# Mutations in an antibody Fv against a PKD domain-containing protein

The target was a PKD domain-containing protein from Nocardioidaceae.

Target sequence: MTPGLVLTALRRIGLPALEAHTQPADKTLVNFATIFYTDPQPFARTLTLLGRRVQVQARPASYTWHYGDGTSTTTATPGAPYPAKDVTHSYTDAHITVQASVDATYTARFRVGNGGWQDIADTVTITGPGSALRISEATAVLSGDY

Starting Fv, numbered sequentially along each chain: VH: QVQLQESGPGLVKPSETLSLTCTVSGFSVSDYAWHWVRQAPGKGLEWLGVILFDETTVYNTPFTSRLTISVDTSKNQFSLKLSSVTAADTAVYYCAREDDSGALHWGQGTLVTVSS VL: EIVLTQSPDFQSVTPKEKVTITCRASQSVSKNLHWYQQKPDQSPKLLIKHASELESGIPSRFSGSGSGTDFTLTINSLEAEDAATYYCQQNFKRPYTFGQGTKLEIK

All structures and binding effects here are computed estimates that only experiments could confirm.

## Trial 1: heavy-chain Y32H + D54G + light-chain N32Y

Heavy-chain Y32H + D54G + light-chain N32Y scored below the starting design, which remained the baseline. The mutations lay in the binding loops CDR-H1, CDR-H2 and CDR-L1, respectively. Neither design could be placed reliably on the target, so contacts offered no explanation.

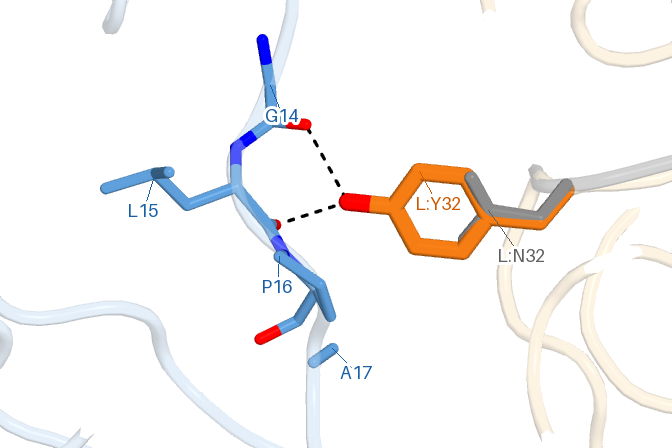
Light-chain N32Y is shown near target G14, L15, P16 and A17, with the old binder overlaid on the new pose, the old side chain gray, the new one orange and target residues blue. Each close-up shows one of several predicted models, with close polar atoms joined by dashes; the text follows the consensus of the predictions, so the two can differ.

## Trial 2: heavy-chain E98L

Heavy-chain E98L was predicted to be harmful and was dropped. It replaced a CDR-H3 carboxylate with a hydrophobic side chain, but both binding modes were too uncertain to interpret.

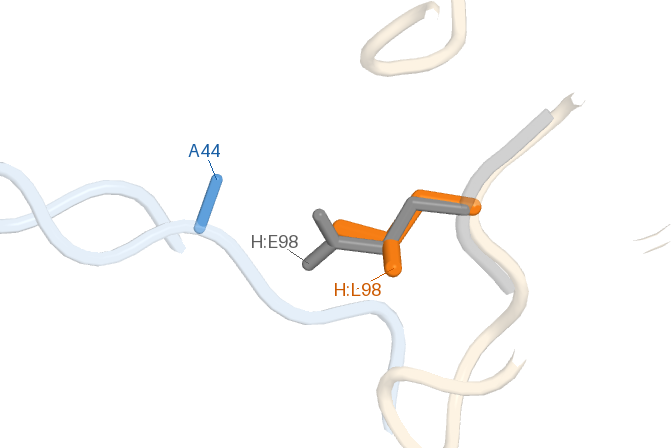
Heavy-chain E98L appears with target A44, the old binder overlaid on the new pose.

## Trial 3: heavy-chain S30D + G102K + light-chain F92Y

Heavy-chain S30D + G102K + light-chain F92Y was predicted to be deleterious, leaving the baseline unchanged. It added charges to CDR-H1 and CDR-H3 and a hydroxyl to CDR-L3. Again, no dependable complex was available to explain the result.

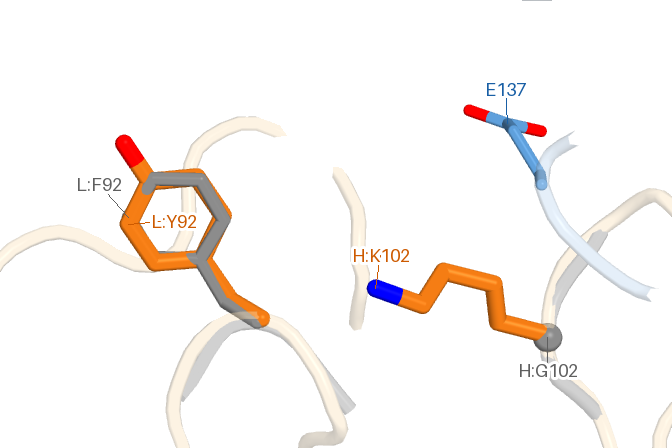
Light-chain F92Y and heavy-chain G102K appear with target E137, the old binder overlaid on the new pose.

## Trial 4: light-chain R94Y

Light-chain R94Y scored far above the start and became the baseline. The Fv now had a well-defined placement, in which this CDR-L3 tyrosine rested against target Q41 and hydrogen-bonded to it through its own backbone. Arginine has the same backbone groups, so the gain probably came from ring packing, removal of the positive charge, or both.

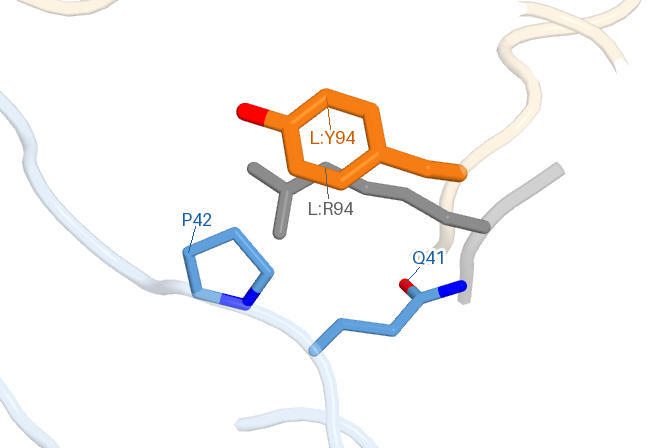
Light-chain R94Y is shown beside target Q41 and P42.

## Trial 5: heavy-chain S30N

Heavy-chain S30N was predicted to be neutral and was not kept. Both small polar residues only grazed target Q55, suggesting that this CDR-H1 side chain mattered little. Some contacts elsewhere, including heavy-chain L52 against target P42, disappeared without evident cost.

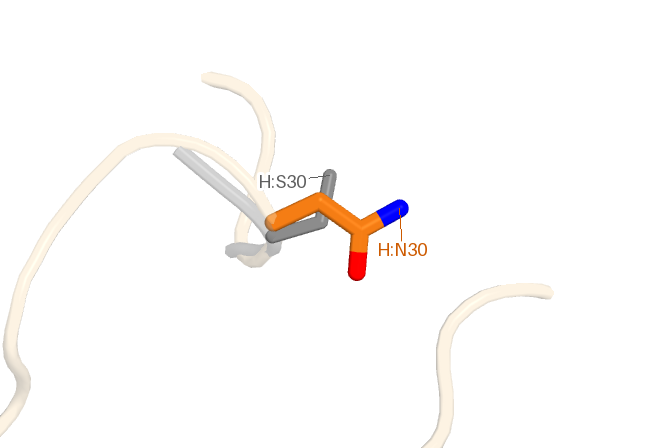
Heavy-chain S30N is shown with no target residue near enough to draw.

## Trial 6: heavy-chain Y32R + F53Y + light-chain Y94R

Heavy-chain Y32R + F53Y + light-chain Y94R was predicted to be strongly deleterious and was discarded. The Fv adopted a different pose, and heavy-chain position 32 lost its packing against target T46. In CDR-H2, heavy-chain F53 had nestled among target A44, R45, Q55, Q57 and W117, whereas the tyrosine met target P24 and F32. Light-chain position 94 moved from target Q41 to P83. Undoing trial 4 plausibly contributed, although the effects were not separated.

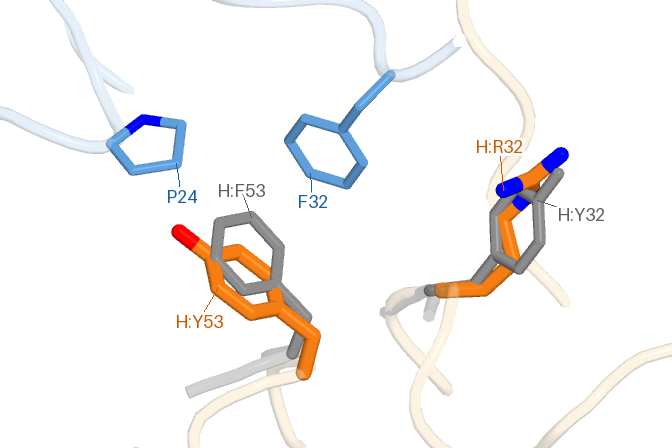
Heavy-chain F53Y + Y32R appears with target P24 and F32, the old binder overlaid on the new pose.

## Trial 7: heavy-chain S101I + light-chain F92Y

Heavy-chain S101I + light-chain F92Y was predicted to be beneficial and was carried forward. The CDR-H3 serine had only brushed target R45, while the larger isoleucine packed against R12 and I13 in a target helix. Light-chain F92 had lain along target loop residues G14, L15 and P16. Tyrosine kept only the P16 contact but added a hydrogen bond to the backbone of target A17. Either the new nonpolar packing or the added hydroxyl could explain the gain.

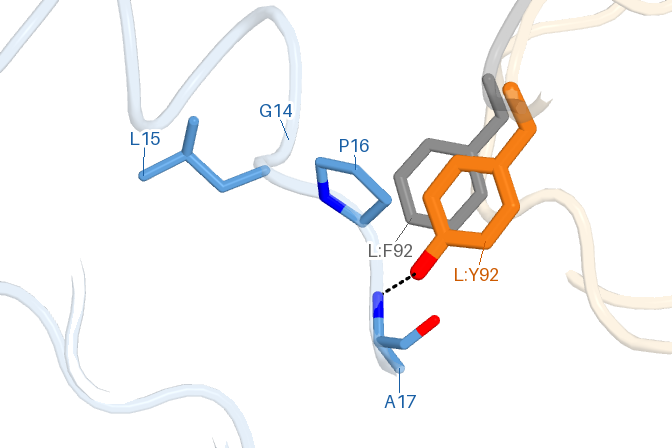
Light-chain F92Y is shown beside target G14, L15, P16 and A17.

## Trial 8: heavy-chain F53V

With heavy-chain F53V, the design scored far below the baseline and was set aside. Phenylalanine had spanned target A44, R45, Q55, Q57 and W117, but valine scarcely reached T46 and Q55. The backbone of heavy-chain D31 also lost its hydrogen bond to target Q55. A short, branched side chain apparently could not cover these strands as a broad ring did.

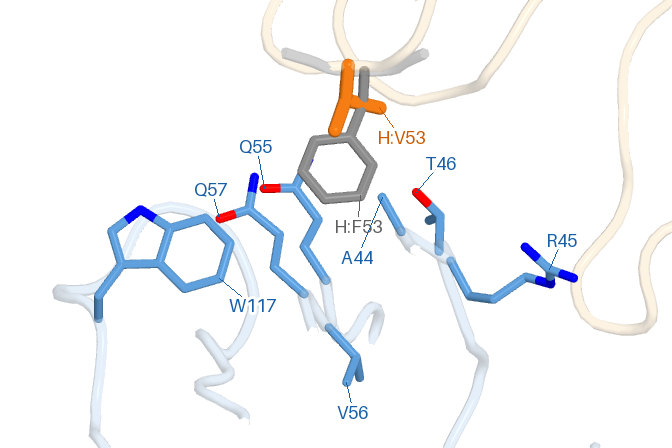
Heavy-chain F53V is shown among target A44, R45, T46, Q55, Q57 and W117.

## Trial 9: heavy-chain Y32L + E98D + light-chain H50Y

Heavy-chain Y32L + E98D + light-chain H50Y was predicted to be harmful, so the baseline stood. The leucine preserved packing against target T46, and the CDR-L2 tyrosine preserved a hydrogen bond to the backbone of target R12. Aspartate, one methylene shorter than glutamate, lost the salt bridge to target R45. Insufficient reach was therefore a plausible cause, though E98D was not tested alone.

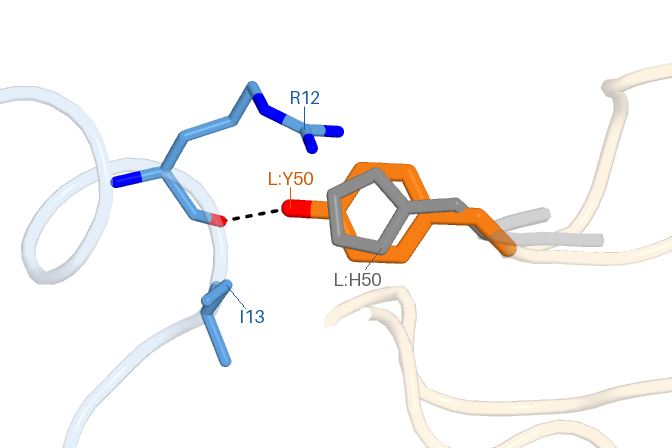
Light-chain H50Y is shown beside target R12 and I13.

## Trial 10: heavy-chain A33N + I101Y + light-chain Y96D

Heavy-chain A33N + I101Y + light-chain Y96D was predicted to be helpful and gave the next baseline. In CDR-H1, alanine had made no lasting contact, whereas asparagine's amide hydrogen-bonded to the backbone of target A44. Heavy-chain Y101 retained packing against target R12 and I13 and added a hydrogen bond to R12. Light-chain position 96, in CDR-L3, gave up a marginal contact with target R45.

Elsewhere, the backbone of heavy-chain S30 gained a hydrogen bond to target Q55, and light-chain H50 gained packing against target I13. This trial alone could not apportion the credit.

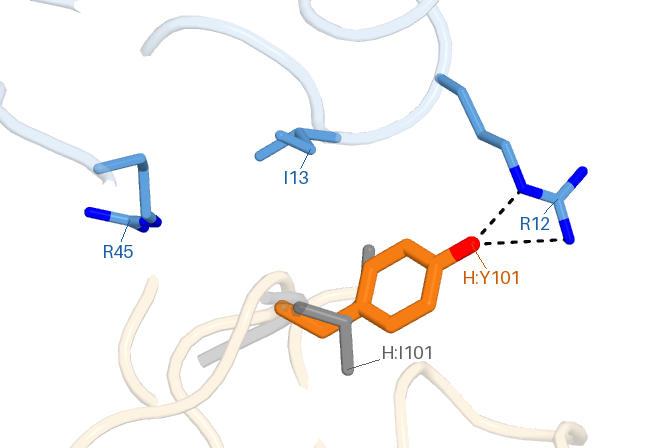
Heavy-chain I101Y is shown with target R12, I13 and R45.

## Trial 11: heavy-chain D100T + light-chain Y92F

Heavy-chain D100T + light-chain Y92F scored far below the baseline and was rejected. Heavy-chain D100 had packed against target L47 and hydrogen-bonded to the T48 backbone, while light-chain Y92 had bonded to the backbone of target A17. The variant had no trustworthy placement, perhaps because two separate polar anchors were disturbed together.

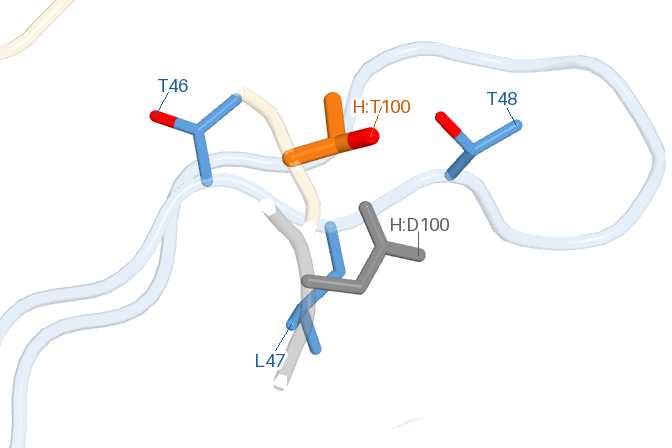
Heavy-chain D100T is shown with target T46, L47 and T48.

## Trial 12: heavy-chain W34L + F53Q + Y101S

Heavy-chain W34L + F53Q + Y101S was predicted to be very harmful and was not retained. The pose changed, with the glutamine making no stable contact and the serine exchanging target R12 and I13 for glancing contacts with T46 and R53. Removing two interface rings probably cost packing. Heavy-chain position 34 had no persistent target contact in either design, although an effect on the antibody's fold remained possible.

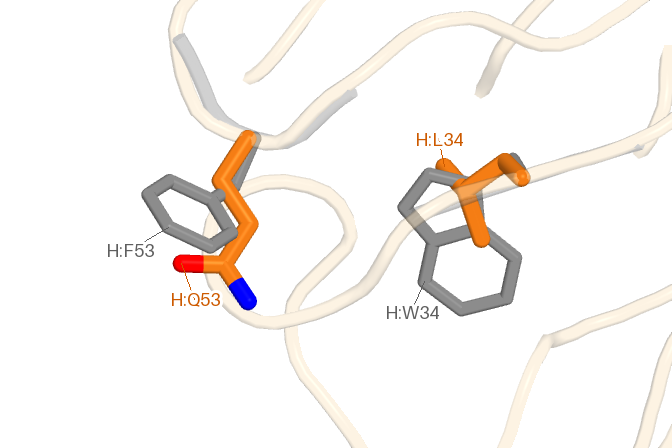
Heavy-chain F53Q + W34L appears with the old binder overlaid on the new pose and no target residue near enough to draw.

## Trial 13: heavy-chain F53L

On its own, heavy-chain F53L was predicted to be strongly deleterious, so phenylalanine stayed. Leucine still reached target A44 and Q55 but lost R45, Q57 and W117, and heavy-chain Y101 lost its packing against target I13. Together with the valine result, this suggested that the site needed the ring's size and flatness as well as hydrophobicity.

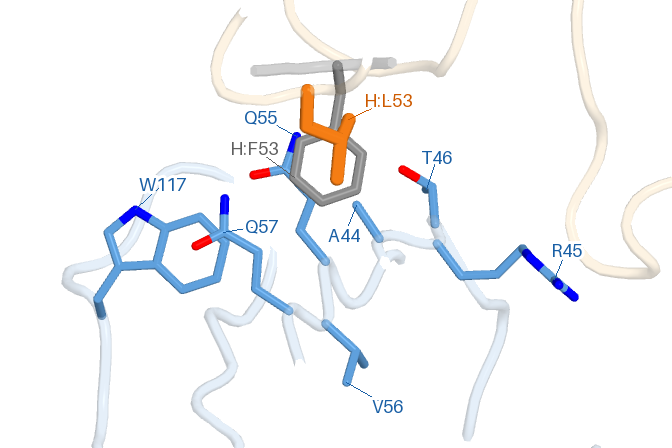
Heavy-chain F53L is shown among target A44, R45, Q55, Q57 and W117.

## Trial 14: heavy-chain N33D + Y101T

The heavy-chain N33D + Y101T variant scored far below the baseline and was dropped. Its position on the target was uncertain, so only the old contacts offered clues. Aspartate lacks the amide donor that may have served the backbone of target A44, and threonine offers less surface than tyrosine for target R12 and I13. Either change might have been responsible.

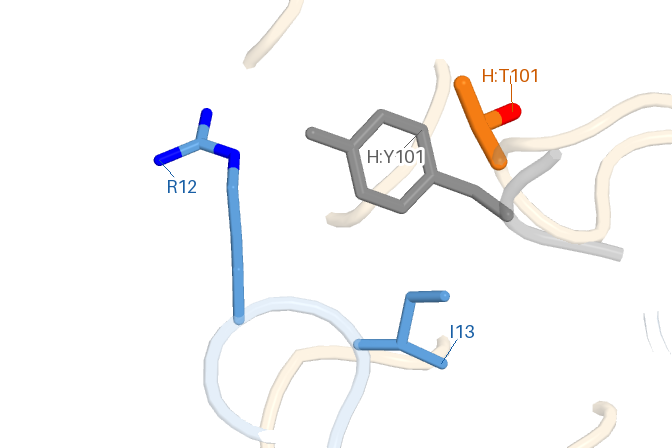
Heavy-chain Y101T appears with target R12 and I13, the variant overlaid on the earlier pose.

## Trial 15: heavy-chain D54Y + Y101Q + light-chain H50Q

Heavy-chain D54Y + Y101Q + light-chain H50Q was predicted to be highly harmful, and the baseline was retained. Heavy-chain position 54 traded a hydrogen bond to target Q57 for packing against A44 and Q57. The two glutamines lost their predecessors' hold on target R12 and I13 and merely skimmed R45. Releasing the helix probably outweighed new contacts elsewhere, such as light-chain K93 against target P16.

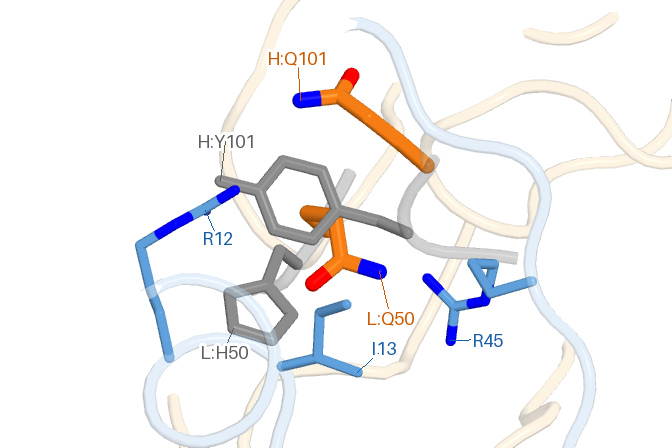
Heavy-chain Y101Q and light-chain H50Q are shown with target R12, I13 and R45.

## Trial 16: heavy-chain Y101I

Heavy-chain Y101I was predicted to be harmless but offered no advantage, so tyrosine remained. Isoleucine kept the packing against target I13 while losing the R12 contacts, and heavy-chain D100 lost its bond to the backbone of target T48. Those contacts thus seemed dispensable here, and the gain in trial 10 more likely came from heavy-chain A33N, light-chain Y96D or both.

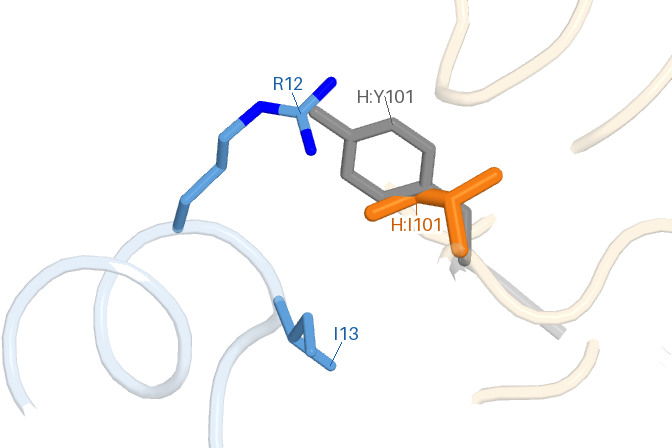
Heavy-chain Y101I is shown beside target R12 and I13.

## The final design and what the predictions favored

The best design came from trial 10 and scored far above the start, with a confidently modelled interface. It carried heavy-chain A33N + S101Y and light-chain F92Y + R94Y + Y96D.

Final Fv: VH: QVQLQESGPGLVKPSETLSLTCTVSGFSVSDYNWHWVRQAPGKGLEWLGVILFDETTVYNTPFTSRLTISVDTSKNQFSLKLSSVTAADTAVYYCAREDDYGALHWGQGTLVTVSS VL: EIVLTQSPDFQSVTPKEKVTITCRASQSVSKNLHWYQQKPDQSPKLLIKHASELESGIPSRFSGSGSGTDFTLTINSLEAEDAATYYCQQNYKYPDTFGQGTKLEIK

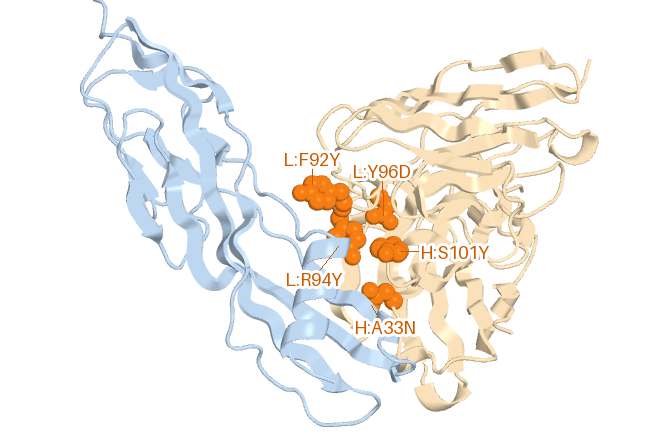
The final complex is shown with the target pale blue, the binder pale orange and side chains that differ from the start as orange spheres.

The predictions most clearly favored two aromatic residues, each supported by single mutations: phenylalanine at heavy-chain 53, covering the target surface around A44, Q55 and W117, and tyrosine at light-chain 94, against target Q41. At heavy-chain 101, a bulky side chain that reached target I13 appeared suitable, with tyrosine and isoleucine about equal.

Evidence for the polar contacts was less direct. The favored design paired heavy-chain E98 with target R45 and used heavy-chain N33 and D100 and light-chain H50 and Y92 to hydrogen-bond to the target backbone. Its other modelled salt bridges, never tested by mutation, joined heavy-chain D31 to target R53, light-chain E53 to target R12 and light-chain K93 to target E19.

The predictions argued against smaller aliphatic residues at heavy-chain 53, arginine at light-chain 94 and leucine at heavy-chain 98. More tentatively, because these changes came only in combinations, they also disfavored shortening heavy-chain E98 or placing serine, threonine or glutamine at heavy-chain 101.